The target was a phage transcriptional repressor.

Target sequence: MALYSETEKTNIAENIKLTRLSSGETLEQFAKRFGVSKAVVCNWEHKRNAPKLPTMLKIADLAGVSVIDLLNKKIEV

Starting antibody Fv, with each chain numbered sequentially: VH: EVQLVQSGAEVKKPGSSVKVSCKASGGTIRNYEVSWVRQAPGQGLEWMGAIIPVLDAINYAQKFQGRVTITADESTSTAYMELSSLRSEDTAVYYCARLGSLGTALDYWGQGTLVTVSS VL: NFMLTQPHSVSESPGKTVTISCTRSSGSIRGKYIQWYQQRPGSAPTTVIYEANKRPSGVPDRFSGSIDSSSNSASLTISGLKTEDEADYYCQSSDTPKLITVFGGGTKLTVL

All structures and changes in binding described here were predicted by computer, and none was measured in the lab.

## Mutant 1: VH L102T

VH L102, in CDR-H3, only grazed target K73. With threonine in its place, the binder's predicted hold on the target was essentially unchanged, so the starting design remained the reference, the best design so far. The smaller, polar side chain brushed target D69 and K73, apparently too lightly to matter in this setting.

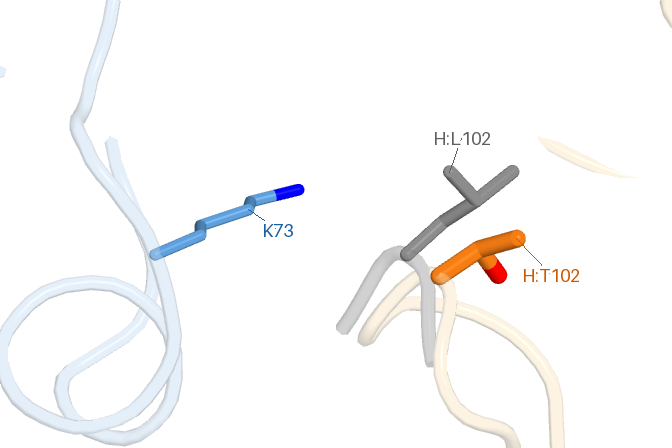
VH L102T beside target K73, with the old side chain in gray, the new one in orange and the target in blue. Only one of the repeated predictions is pictured each time, with dashes for its possible hydrogen bonds; only those that persist from model to model count as bonds in the text.

## Mutant 2: VL Y33H

VL Y33, in CDR-L1, made marginal contact with G64 in a target loop. Taken alone, Y33H was predicted to bind far more tightly than the reference, and it was carried forward. Histidine settled against target G64 and formed a hydrogen bond to its backbone. Glycine leaves the main chain accessible, and the compact imidazole ring probably placed a polar atom at a distance that the longer tyrosine could not match.

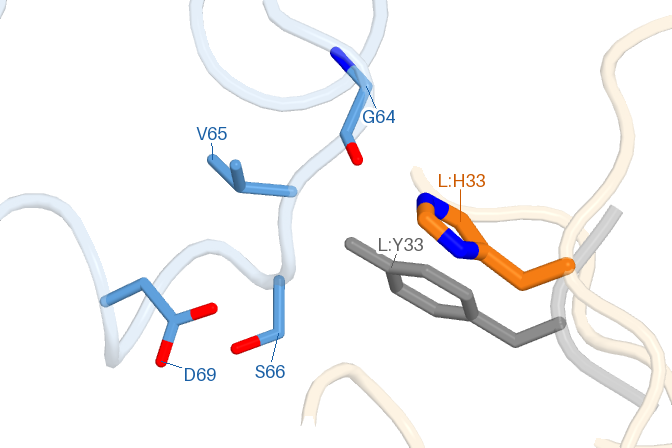
VL Y33H with target G64, V65, S66 and D69.

## Mutant 3: VH G103A

This mutation added a methyl group to VH G103, a CDR-H3 residue that lightly touched target S66 and D69. The G103A variant was a weaker predicted binder than the reference and was set aside. Alanine rested against target I68, but the extra contact brought no net benefit. Glycine may have allowed a loop shape or a close approach that was harder to achieve with a side chain.

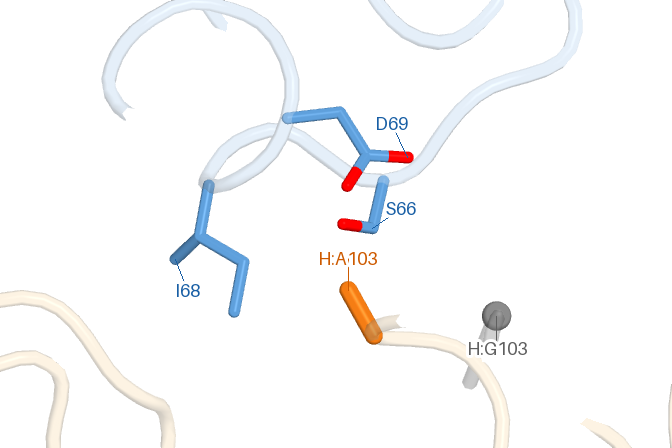
VH G103A with target S66, I68 and D69, the old binder laid onto the new pose.

## Mutant 4: VL T96R

VL T96, in CDR-L3, lay against A60 and D61 on a target helix. The T96R variant showed greatly reduced binding in the prediction, and threonine stayed. An arginine might seem a natural partner for target D61, yet this one leaned on target S66 and formed no salt bridge. With the surrounding loop as it stood, the long side chain seems to have given up the helix contacts for little in return.

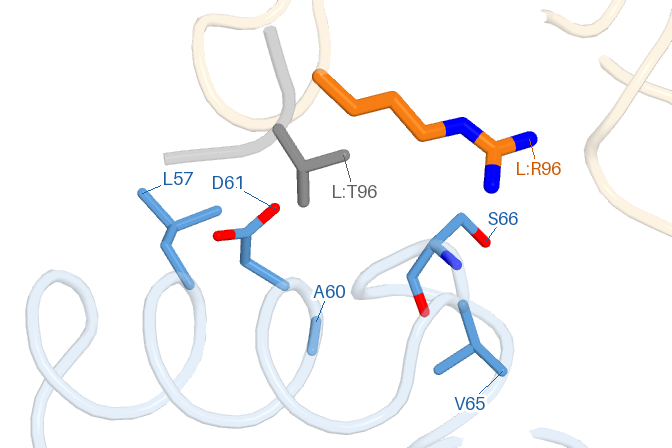
VL T96R with target L57, A60, D61, V65 and S66.

## Mutant 5: VH L99W and VL P97G

VH L99 in CDR-H3, which packed against target I68, became tryptophan, while VL P97 in CDR-L3, which rested on target D61, became glycine. Placed in the reference, the pair appeared unfavorable to predicted binding and was dropped.

Both new residues made only faint contact, and VH Y32 lost its packing against target I68. VL T96 gained a hydrogen bond to target D61 and a contact with target V65, but VL D95 came close to the similarly charged D61. Looser packing and charge repulsion could both have contributed, and neither mutation could be blamed individually.

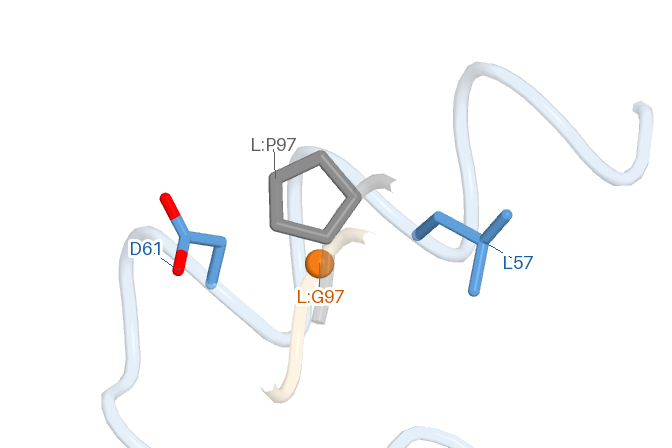
VL P97G with target L57 and D61.

## Mutant 6: VL H33F

VL H33 sat against target G64 and hydrogen-bonded to its backbone. In the H33F variant, the binder's modelled hold on the target was weaker, so histidine was retained. Phenylalanine only skimmed G64, and VH Y32 again lost its packing against target I68. The new ring had no polar atom to continue the hydrogen bond, though the change around I68 may also have been part of the cost.

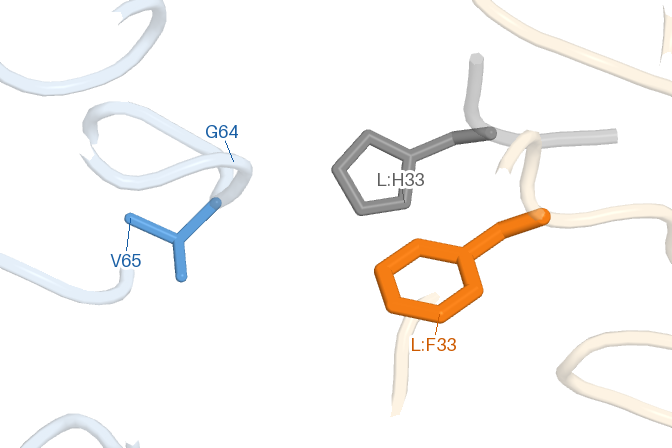
VL H33F with target G64 and V65.

## Mutant 7: VH T104P and VL H33F

Here proline replaced VH T104, a CDR-H3 residue lying against target S66, and phenylalanine again replaced VL H33, the partner of target G64. Taken together, the mutations gave a variant expected to bind far less tightly than the reference, and neither was kept. Proline had no consistent target contact, and phenylalanine hardly reached G64. The drop exceeded that for H33F alone, suggesting that proline added a cost by removing the S66 contact or constraining CDR-H3.

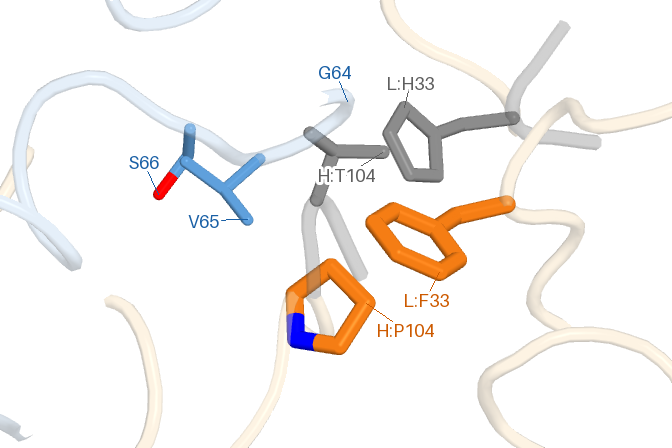
VL H33F and VH T104P with target G64, V65 and S66.

## Mutant 8: VH L99N

VH L99, the CDR-H3 leucine against target I68, was changed to the polar asparagine. The L99N variant was a stronger predicted binder and became the reference. Asparagine only brushed I68 and picked up no new target partner, so the contacts did not explain the gain. An effect on the shape of CDR-H3 was one possibility.

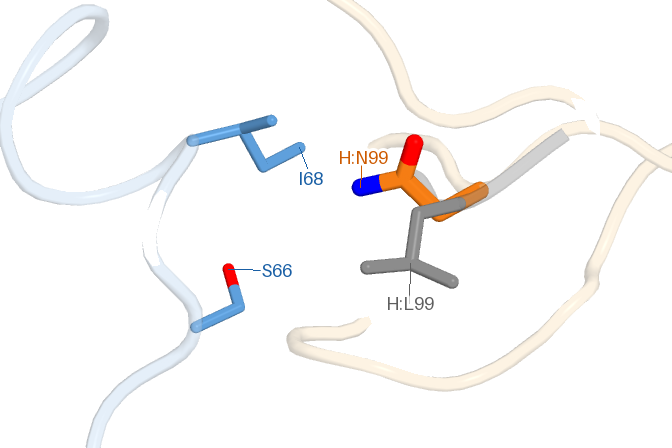
VH L99N with target S66 and I68.

## Mutant 9: VL H33F

In the reference carrying VH N99, VL H33 still hydrogen-bonded to the backbone of target G64. The H33F variant showed roughly unchanged predicted binding, and histidine stayed. This time phenylalanine packed against target G64 and V65, while VL T96 lost its contact with target D61. The ring's packing may have offset the missing hydrogen bond, or the bond may have mattered less in this background.

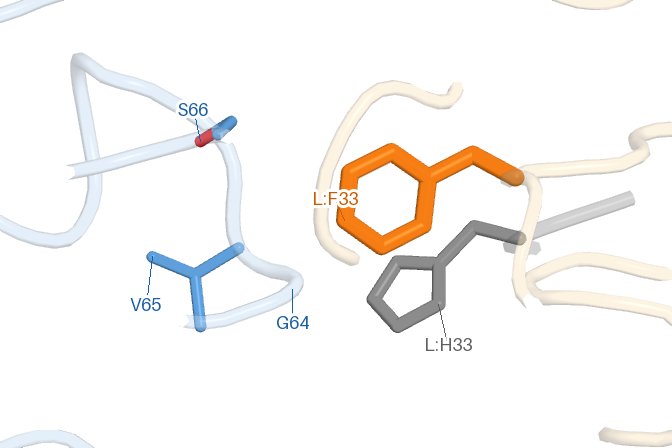
VL H33F with target G64, V65 and S66.

## Mutant 10: VH N31S

VH N31, in CDR-H1, lay against target N72 and hydrogen-bonded to it through both backbone and side chain. Placed in the reference, N31S seemed inconsequential for computed binding and was not adopted. Serine preserved both bonds and touched target L71. Elsewhere, VH Y32 gained contact with target N72, and VL T96 lost its packing against target A60 and D61. A small hydroxyl side chain could apparently do the amide's job here.

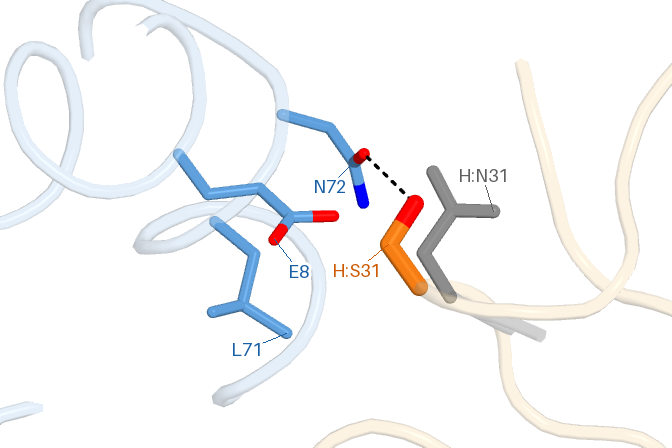
VH N31S with target E8, L71 and N72.

## Mutant 11: VL T96R and VL P97L

Two CDR-L3 neighbors changed together: VL T96, which contacted target A60 and D61, and VL P97, which also rested on D61. The double mutant was predicted to bind more tightly than the reference, and both mutations were carried forward.

Arginine now formed a salt bridge with target D61, packed against target G64 and V65, and hydrogen-bonded to the V65 backbone. The new leucine lay against target K58 and D61, and VL L99 regained contact with target L57. Replacing the rigid proline may have let the loop position an arginine that had fitted poorly in mutant 4. However, P97L was not tested alone, and VH L99N had also arrived in the meantime, so the credit could not be divided.

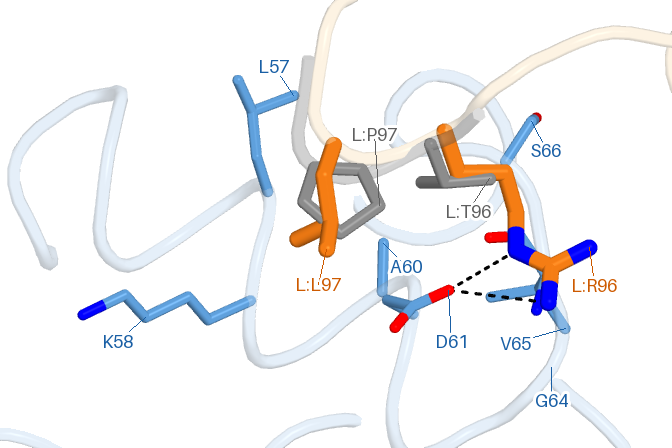
VL T96R and P97L with target L57, K58, A60, D61, G64, V65 and S66.

## Mutant 12: VL H33F

Alongside the altered CDR-L3, VL H33 kept its hydrogen bond to the target G64 backbone. Taken alone, H33F was expected to bind about as tightly as this reference, which stayed as it was. Phenylalanine made only glancing contact with G64, so replacement packing could not account for the tolerance. The histidine's bond seems to have been less important in designs carrying VH N99.

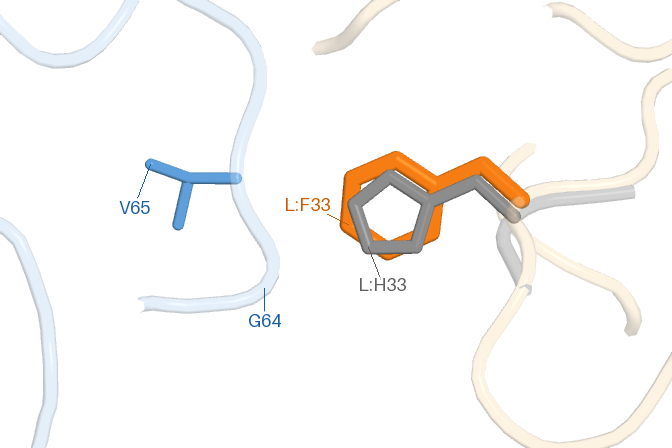
VL H33F with target G64 and V65.

## Mutant 13: VH G103Y and VL R96V

VH G103, then without a stable target contact, became tyrosine. Valine replaced VL R96, which formed the salt bridge to target D61 and engaged target G64 and V65. This variant was little different from the reference in predicted binding and was not kept.

Tyrosine grazed target K73, valine packed against target A60 and D61 much as threonine once had, and VH N99 gained contact with target I68. The salt bridge therefore looked replaceable, and VH position 103 did not always require glycine, although opposing effects of the two mutations could have cancelled.

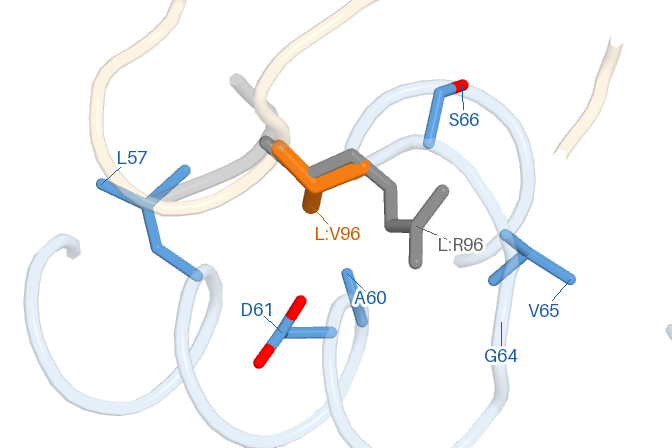
VL R96V with target L57, A60, D61, G64, V65 and S66.

## Mutant 14: VL L97N

VL L97 lay along the target helix at K58 and D61. The L97N variant showed sharply reduced predicted binding, and leucine was retained. Asparagine hydrogen-bonded to target D61 and the backbones of target V65 and V67, and it touched target S66. Meanwhile, VL R96 lost its salt bridge and VL L99 came away from target L57. The new polar contacts probably drew CDR-L3 into a poorer arrangement, costing its neighbors more than they added.

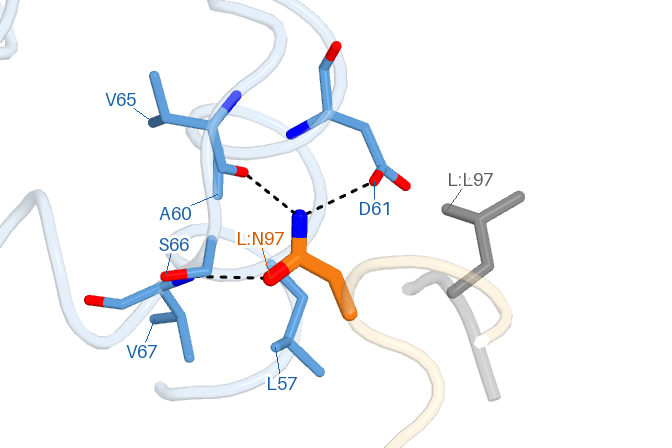
VL L97N with target L57, A60, D61, V65, S66 and V67, the old binder laid onto the new pose.

## Mutant 15: VH S101G

VH S101, in CDR-H3, had no persistent contact with the target. Introduced into the reference, S101G appeared to make little difference to modelled binding, and serine stayed. Glycine did not engage the target either, so there was presumably little to gain or lose by removing the side chain.

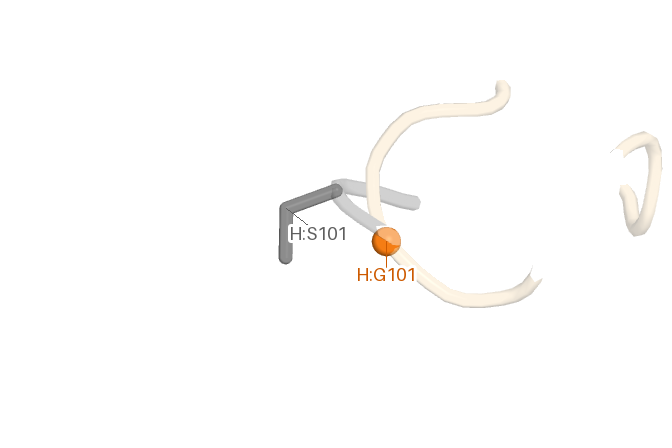
VH S101G, with no target residue close enough to be drawn.

## Mutant 16: VH L102T

Threonine was tried again at VH L102, which in this reference made no lasting target contact. In the L102T variant, the binder's predicted hold on the target was stronger, and the mutation was kept. Threonine itself only brushed target D69 and K73, as in mutant 1, but now the backbone of neighboring VH G103 gained hydrogen bonds to target S66 and D69. The benefit was probably indirect, with threonine favoring a loop conformation that the intervening mutations had made accessible.

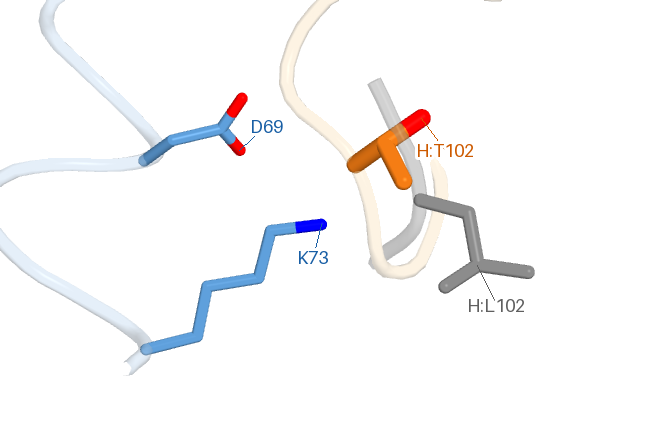
VH L102T with target D69 and K73.

## What the predictions favored

Mutant 16 was the best design overall, combining VH L99N and L102T with VL Y33H, T96R and P97L. Its predicted binding was far better than that of the starting design, and its interface was modelled with confidence.

Final sequence: VH: EVQLVQSGAEVKKPGSSVKVSCKASGGTIRNYEVSWVRQAPGQGLEWMGAIIPVLDAINYAQKFQGRVTITADESTSTAYMELSSLRSEDTAVYYCARNGSTGTALDYWGQGTLVTVSS VL: NFMLTQPHSVSESPGKTVTISCTRSSGSIRGKHIQWYQQRPGSAPTTVIYEANKRPSGVPDRFSGSIDSSSNSASLTISGLKTEDEADYYCQSSDRLKLITVFGGGTKLTVL

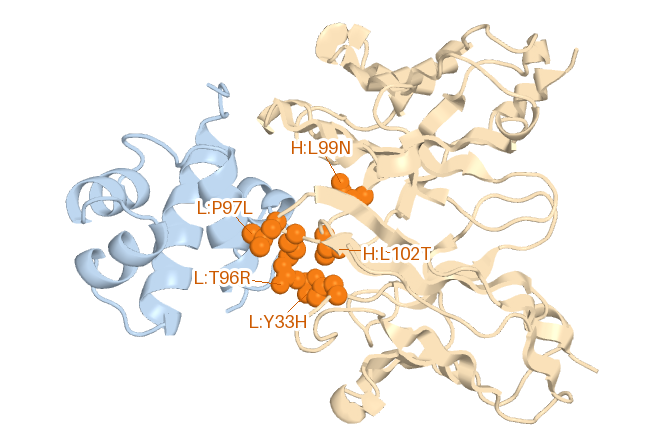
The whole final complex, with the target in pale blue, the binder in pale orange and side chains that differ from the start as orange spheres.

In the predicted complex, CDR-H2 covered a largely hydrophobic patch. VH L55 contacted target Y4, L53, V67 and L71, supported by VH I52, V54 and A57, while VH E33 lay against target I68. VH R30 added a salt bridge to target E8 and a hydrogen bond to the target L3 backbone. These positions were never varied, so their importance was inferred from structure alone. At VH 31, either asparagine or serine supplied the hydrogen bonds to target N72.

Around target L57 to V65, the predictions favored arginine at VL 96 paired with a nonpolar leucine at VL 97, with VL L99 against the helix. At VL 33 they strongly preferred a hydrogen-bonding histidine to tyrosine, and phenylalanine matched histidine only in designs carrying VH N99. In CDR-H3 they favored small polar residues at VH 99 and 102, retention of VH T104, and a VH G103 backbone able to reach target S66 and D69.

The predictions argued against asparagine at VL 97, arginine at VL 96 beside the original proline, alanine at VH 103, the pairing of VH L99W with VL P97G, and probably proline at VH 104. Extra hydrogen bonds did not help when neighboring contacts were lost, and a mutation's predicted value could shift with the rest of the binder, which made it worth retesting as the reference changed.